Side-chain replacements in a minibinder against a single-strand DNA-binding protein

A tryptophan on a β-strand is the most distinctive residue of this site on the target, a single-strand DNA-binding protein from Geodermatophilaceae. All complexes described here are models, and every binding outcome is predicted from them rather than measured.

Target sequence: MSVAVIDRNTVVLRGRMSAPAELTSLPSGDTLVSFRIVVRRPEPRARGQSVDVLTCITYDRALQRRVAAWEAGEVIEVEGALQRRFWRTPGGTASVCEVNCRRGRKVPRASGATKAPRAERTGQSR

Starting binder sequence: MLRLTFRGRTIDVPLEPGRVHRTPDGYGYAEPRSKNGNVRVLVFLAPADADDAAPFVEVLLDPDLRVREVFLTRNGLQSFLDPSDGLRIEVD

Each variant is made from, and compared with, the working design, the best one up to that point. Replaced residues always belong to the binder, and the partners given for them belong to the target.

1. E69D shortens a strand glutamate that hydrogen-bonds to Ser18, lies against Ser18 and Ala19, and forms a salt bridge with Arg36. The variant is predicted to bind worse. Aspartate only grazes Ser18 and Ala19 and makes neither polar interaction, suggesting that the charge needs glutamate's reach.

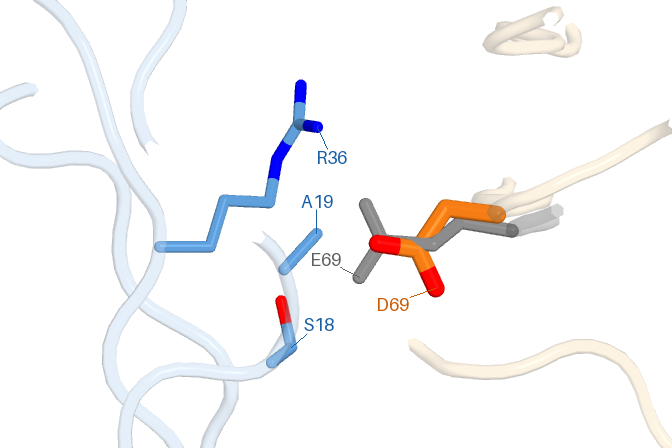
E69D near target Ser18, Ala19 and Arg36, with the old side chain gray, the new one orange and target residues blue. Each close-up shows one of several predicted models, with close polar atoms joined by dashes; the text goes by what most predictions agree on, which may be fewer bonds.

2. K35R, L42V, E58Y and L60I come together. Loop residue Lys35 pairs its backbone with Leu23 and hydrogen-bonds to Thr31; on the strands, Leu42 brushes Trp87, Glu58 forms a salt bridge with Arg36, and Leu60 rests on Glu22. The set is predicted to weaken binding. No reliable complex emerges; removing a counter-charge for Arg36 is one possible cause.

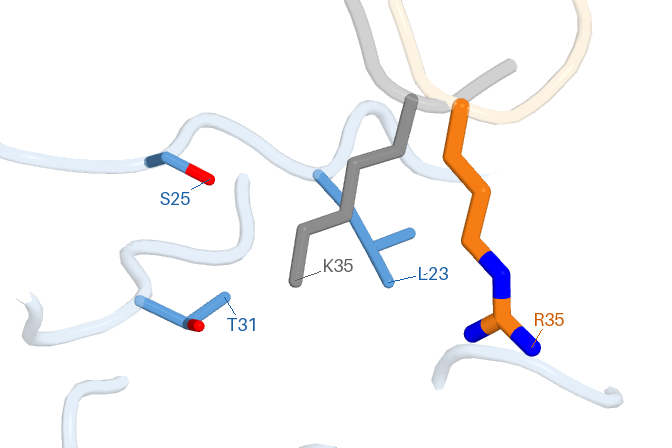
K35R with target Leu23, Ser25 and Thr31.

3. Q78P replaces a strand glutamine that contacts Arg36 and Val53 and hydrogen-bonds to Thr55. Predicted binding strengthens greatly, and this becomes the working design. Proline keeps only the Val53 contact, so the contacts alone do not explain the gain. Its compact nonpolar ring may suit the valine while restraining the binder's backbone.

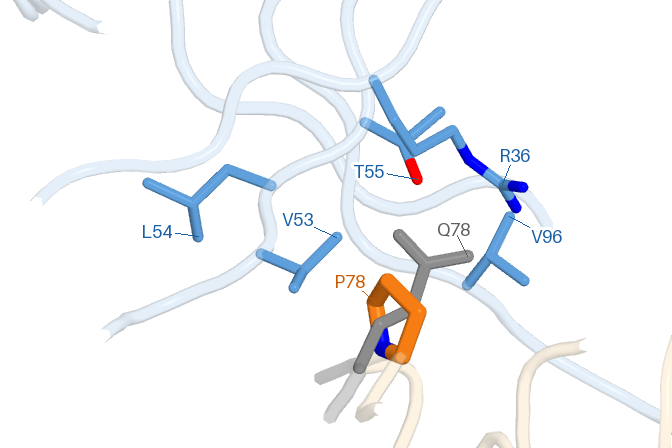
Q78P with target Arg36, Val53 and Thr55.

4. Y29F, A48G and F80W alter a strand tyrosine hydrogen-bonded to Trp87, a loop alanine with no lasting partner, and a strand phenylalanine covering Val38, Val51 and Val53. This variant is predicted to bind much worse. Phe29 loses touch with the target, and Trp80 meets Ser18 and Val53 but leaves the other valines. Binder Arg22 also loses its hydrogen bond to Pro90, although binder Ala54 gains one to Thr93. A poorer fit to the valine patch may contribute.

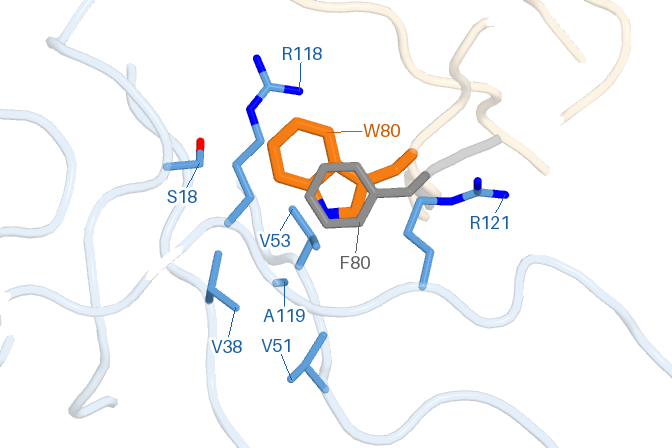
F80W with target Ser18, Val38, Val51 and Val53.

5. K35M, N36H, F56Y and F80L are combined. Lys35 contacts Leu23, Ser25 and Thr31, loop neighbor Asn36 hydrogen-bonds to the Leu23 backbone, strand residue Phe56 lies against Trp87, and Phe80 covers the valines. The combination is predicted to weaken binding sharply. Met35 retains only Leu23, His36 loses the hydrogen bond, and Leu80 reaches only Val53. These losses probably outweigh a new hydrogen bond from Tyr56 to the Ser95 backbone.

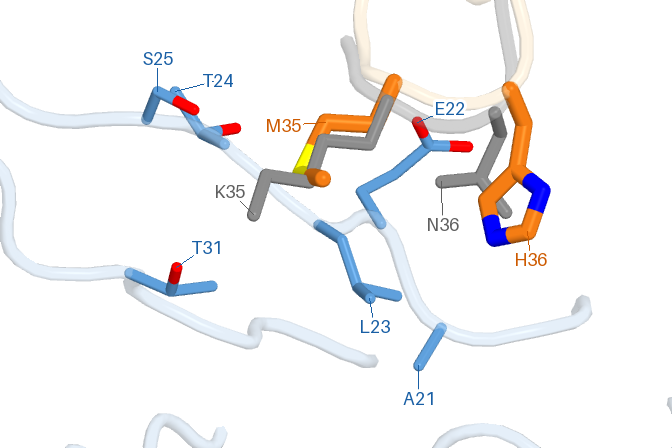
K35M and N36H with target Ala21, Leu23, Ser25 and Thr31.

6. R22S, F71A, G76D and F80V affect a strand arginine hydrogen-bonded to the Pro90 backbone, a strand phenylalanine against Arg36 and Val53, a loop glycine whose backbone pairs with Cys97, and the ring over the valines. Binding is predicted to be far weaker, and the binder cannot be placed with confidence. Shrinking both phenylalanines plausibly strips nonpolar cover from around Val53, though no replacement is isolated.

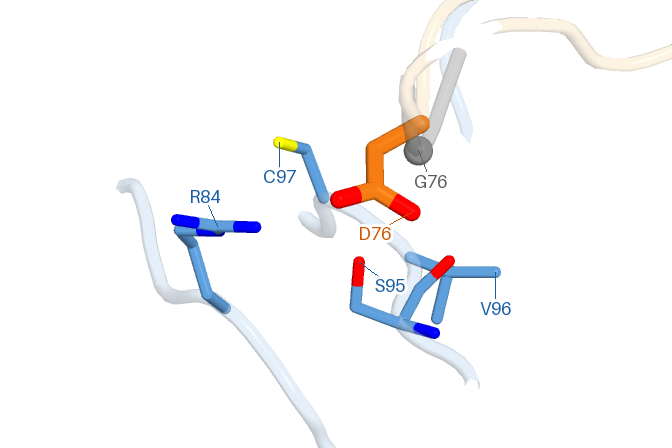
G76D, laid onto the earlier design's pose, with target Arg84, Ser95, Val96 and Cys97.

7. V20A, R40T, L42V and F44L each shorten a side chain. Loop residue Val20 touches Pro90; along one strand, Arg40 sits near the like-charged Arg36, Leu42 meets Trp87, and Phe44 lies on Thr89 and Ala94. The result is predicted to bind far worse. Its placement is uncertain, but lost nonpolar bulk may outweigh any relief of charge repulsion.

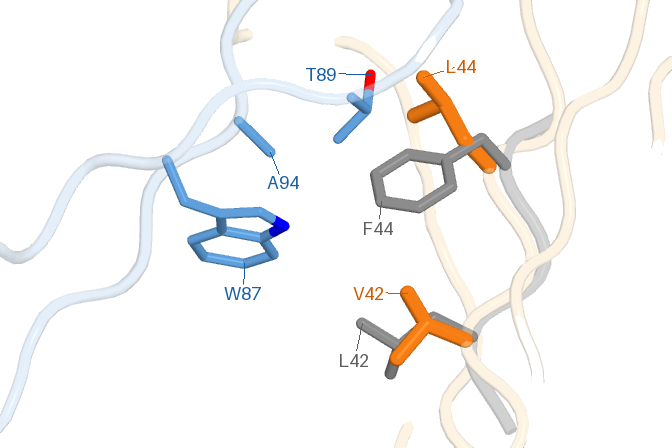
F44L and L42V, laid onto the earlier design's pose, with target Trp87, Thr89 and Ala94.

8. F44P, F71T and N75W replace the ring on Thr89 and Ala94, the ring on Arg36 and Val53, and a loop asparagine that skims Cys97. Together they are predicted to weaken binding greatly, leaving no trustworthy model of the complex. Both aromatic contacts are removed, and proline, lacking a backbone NH, may disrupt this strand.

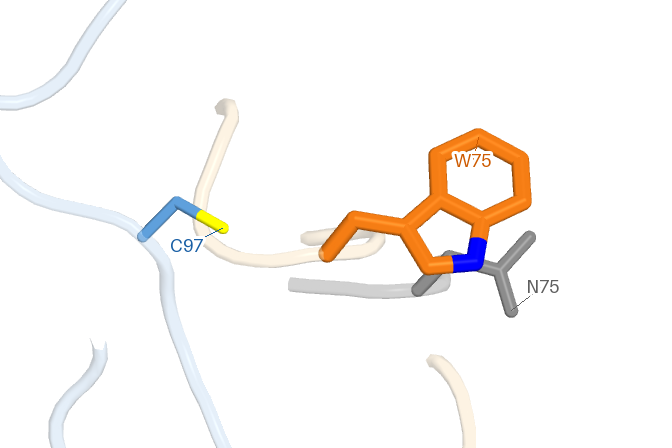
N75W, laid onto the earlier design's pose, with target Cys97.

9. V20Y, Y27F, N36D and P78S are made together. Val20 touches Pro90, strand residue Tyr27 hydrogen-bonds to Thr89 and the Gly91 backbone, Asn36 bonds to the Leu23 backbone, and Pro78 meets Val53. Predicted binding is much worse. Tyr20 and Ser78 keep their partners, but Phe27 and Asp36 lose the hydrogen bonds, and new binder contacts along target Thr93 to Ser95 do not compensate. Those lost bonds or the loss of proline could be responsible.

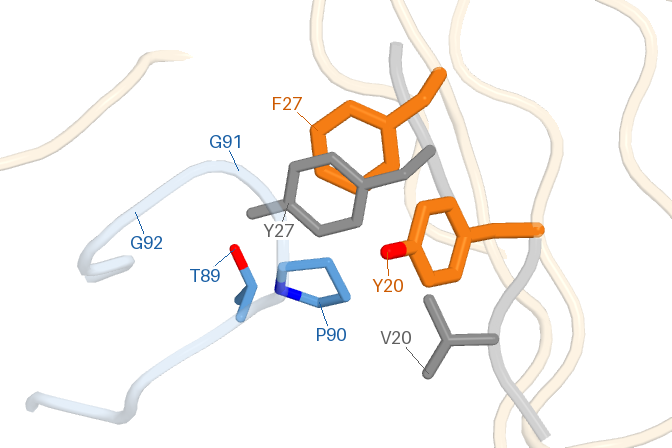
Y27F and V20Y with target Thr89, Pro90 and Gly91.

10. V20I, A30P and N38R change the valine on Pro90, a strand alanine with no regular partner, and a loop asparagine hydrogen-bonded to Glu22. The variant is predicted to bind worse. Ile20 still meets Pro90 and Arg38 forms a salt bridge with Glu22, but binder Asn36 loses its bond to Leu23. The longer arginine may unsettle this loop.

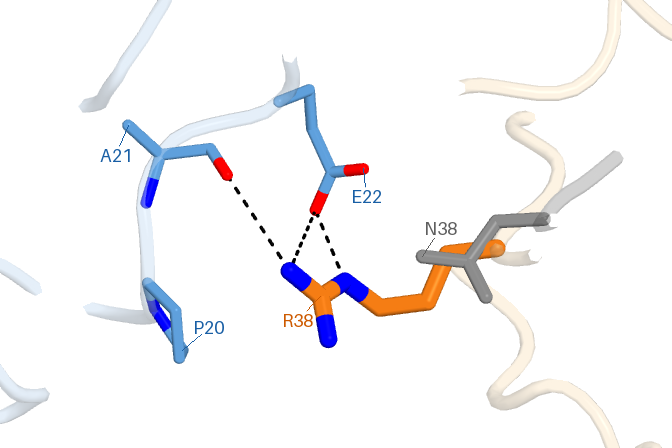
N38R with target Pro20, Ala21 and Glu22.

11. A30P, N38D and L87V change the same alanine, the asparagine bonded to Glu22, and a loop leucine with no persistent partner. They are predicted to strengthen binding, and all enter the working design. None of the new residues holds a target contact. Binder Ser34 now lies against Glu22 and hydrogen-bonds to the Leu23 backbone, while binder Glu31 approaches Glu22 despite their like charges, and binder Arg22 and Tyr27 lose their hydrogen bonds to the target. The benefit may be indirect, through resettling of the loop around Ser34.

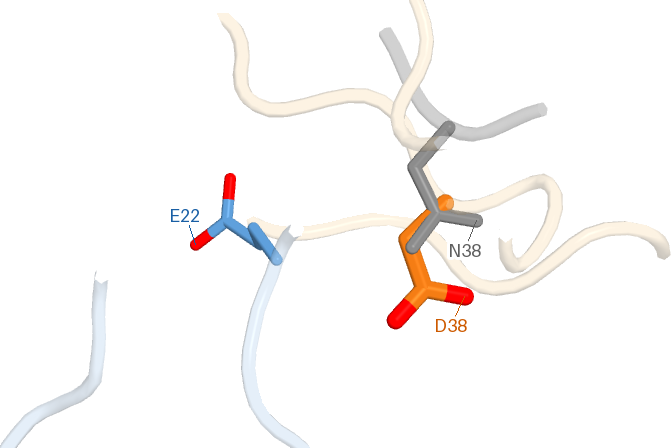
N38D with target Glu22.

12. E31Y, P32T, S34H and F71S replace the loop glutamate near Glu22, an adjacent proline without a partner, the serine bonded to Leu23, and the phenylalanine on Arg36 and Val53. The set is predicted to weaken binding severely, and no dependable arrangement is found. Histidine may crowd the loop, while serine cannot supply the ring's nonpolar surface.

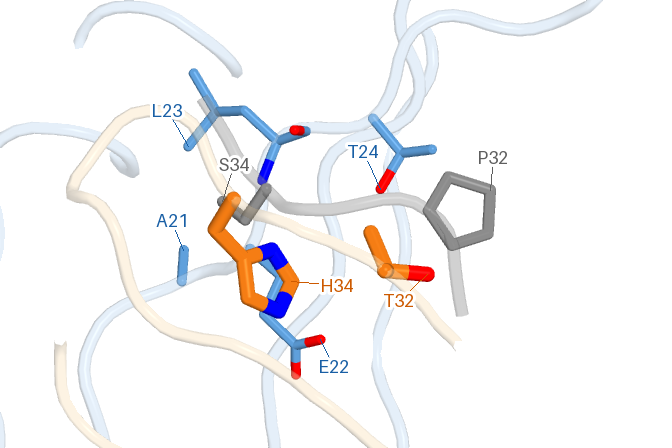
S34H and P32T, laid onto the earlier design's pose, with target Ala21, Glu22, Leu23 and Thr24.

13. A54N enlarges a loop alanine whose backbone hydrogen-bonds to that of Thr93. Alone, it is predicted to make binding far worse. The binder's position becomes uncertain, which suggests that this close backbone approach leaves little room for a larger side chain.

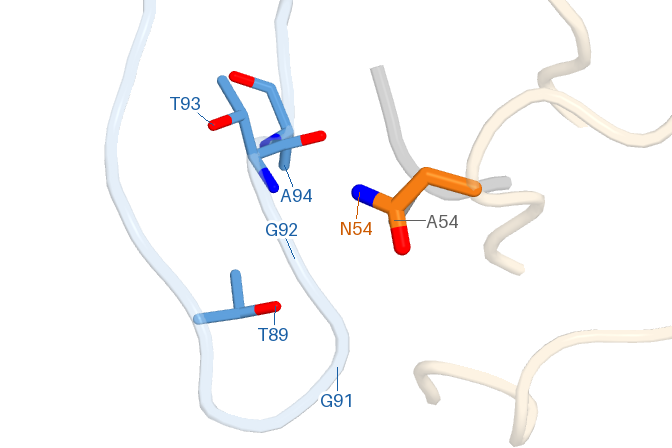
A54N, laid onto the earlier design's pose, with target Thr89, Gly91, Gly92, Thr93 and Ala94.

14. S34T, K35V and R68Q alter both loop residues bonded to the Leu23 backbone and a strand arginine resting on Pro20. This variant is predicted to bind much worse and yields no convincing complex. Threonine and valine branch close to the backbone and might distort the loop, although the loss of Arg68 could also matter.

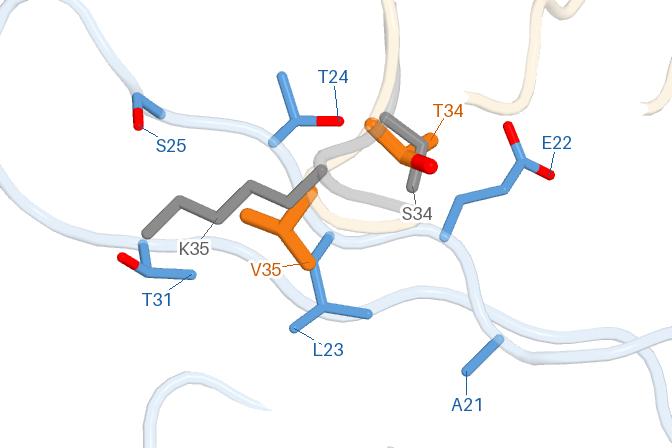
K35V and S34T, laid onto the earlier design's pose, with target Glu22, Leu23, Ser25 and Thr31.

15. V20M, L65N, N75R and S79T are combined. Loop residues Val20 and Leu65 have no steady partner at this stage, Asn75 grazes Arg84, Ser95 and Cys97, and strand residue Ser79 grazes Gln49. The variant is predicted to bind better and becomes the working design. Met20 reaches Pro90, Asn65 stays clear, and Arg75 and Thr79 remain marginal. Binder Asn36 and Pro78 lose contacts with Ala21 and Arg36, respectively. Methionine's nonpolar reach is a plausible benefit, but it is not tested alone.

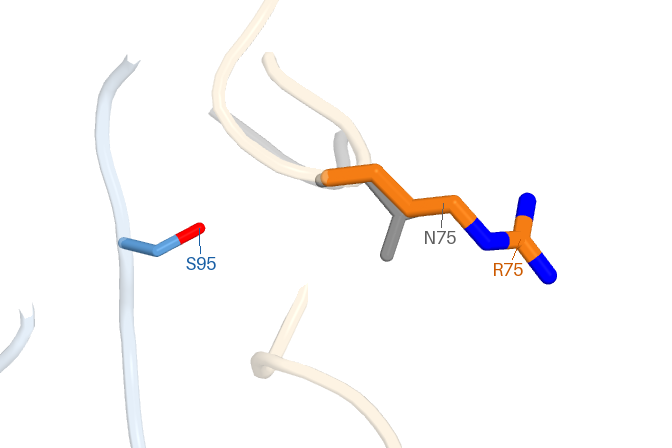
N75R with target Ser95.

16. S34D, K35I, A54L and L60T replace the residues bonded to Leu23, the alanine paired with Thr93, and the leucine on Glu22. They are predicted to weaken binding greatly, with no reliable placement. Leu54 may crowd the target as suspected for asparagine, and Asp34 could be repelled by Glu22.

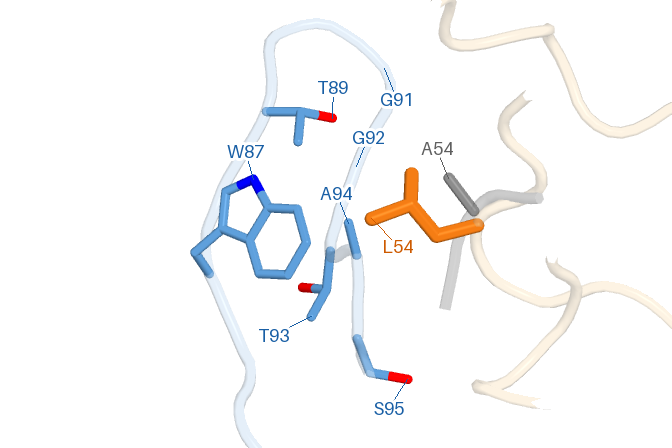
A54L, laid onto the earlier design's pose, with target Trp87, Thr89, Thr93 and Ala94.

The best design overall is variant 15, which carries V20M, A30P, N38D, L65N, N75R, Q78P, S79T and L87V. It is predicted to bind far better than the starting design, and its interface is modeled with confidence.

Final binder sequence: MLRLTFRGRTIDVPLEPGRMHRTPDGYGYPEPRSKNGDVRVLVFLAPADADDAAPFVEVLLDPDNRVREVFLTRRGLPTFLDPSDGVRIEVD

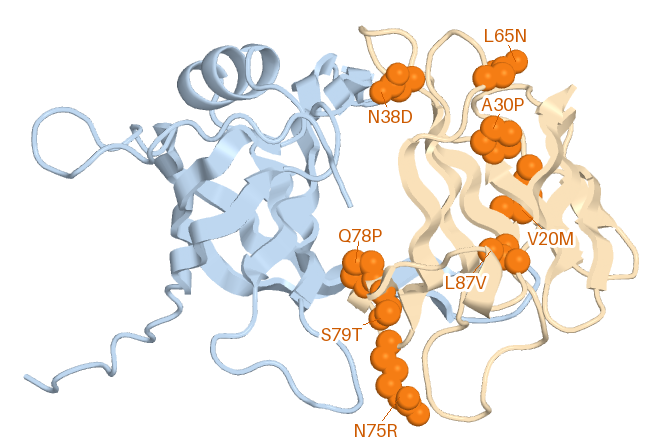
The final complex, with the target pale blue, the binder pale orange and side chains that differ from the start as orange spheres.

The predictions favor nonpolar cover for the target's Val38, Val51 and Val53, supplied by binder Phe71, Phe80 and Pro78, the proline being the only replacement shown to help on its own. Around target Trp87, Thr89, Pro90 and Ala94, they favor binder Phe56, Phe44, Tyr27 and Met20, with Tyr27 again hydrogen-bonded to Thr89 in the final model. Binder Glu58 pairs with target Arg36, binder Arg40 pairs with target Glu22, and binder position 69 needs glutamate's length to reach target Ser18.

Backbone hydrogen bonds complete the modeled interface: binder Ser34 and Lys35 with target Leu23, Ala54 with target Thr93, and Gly76 with target Cys97. The predictions argue most directly against enlarging binder Ala54 or shortening Glu69. Less certainly, because the replacements came in groups, they disfavor exchanging the interface phenylalanines or putting bulky or β-branched residues at binder positions 34 and 35.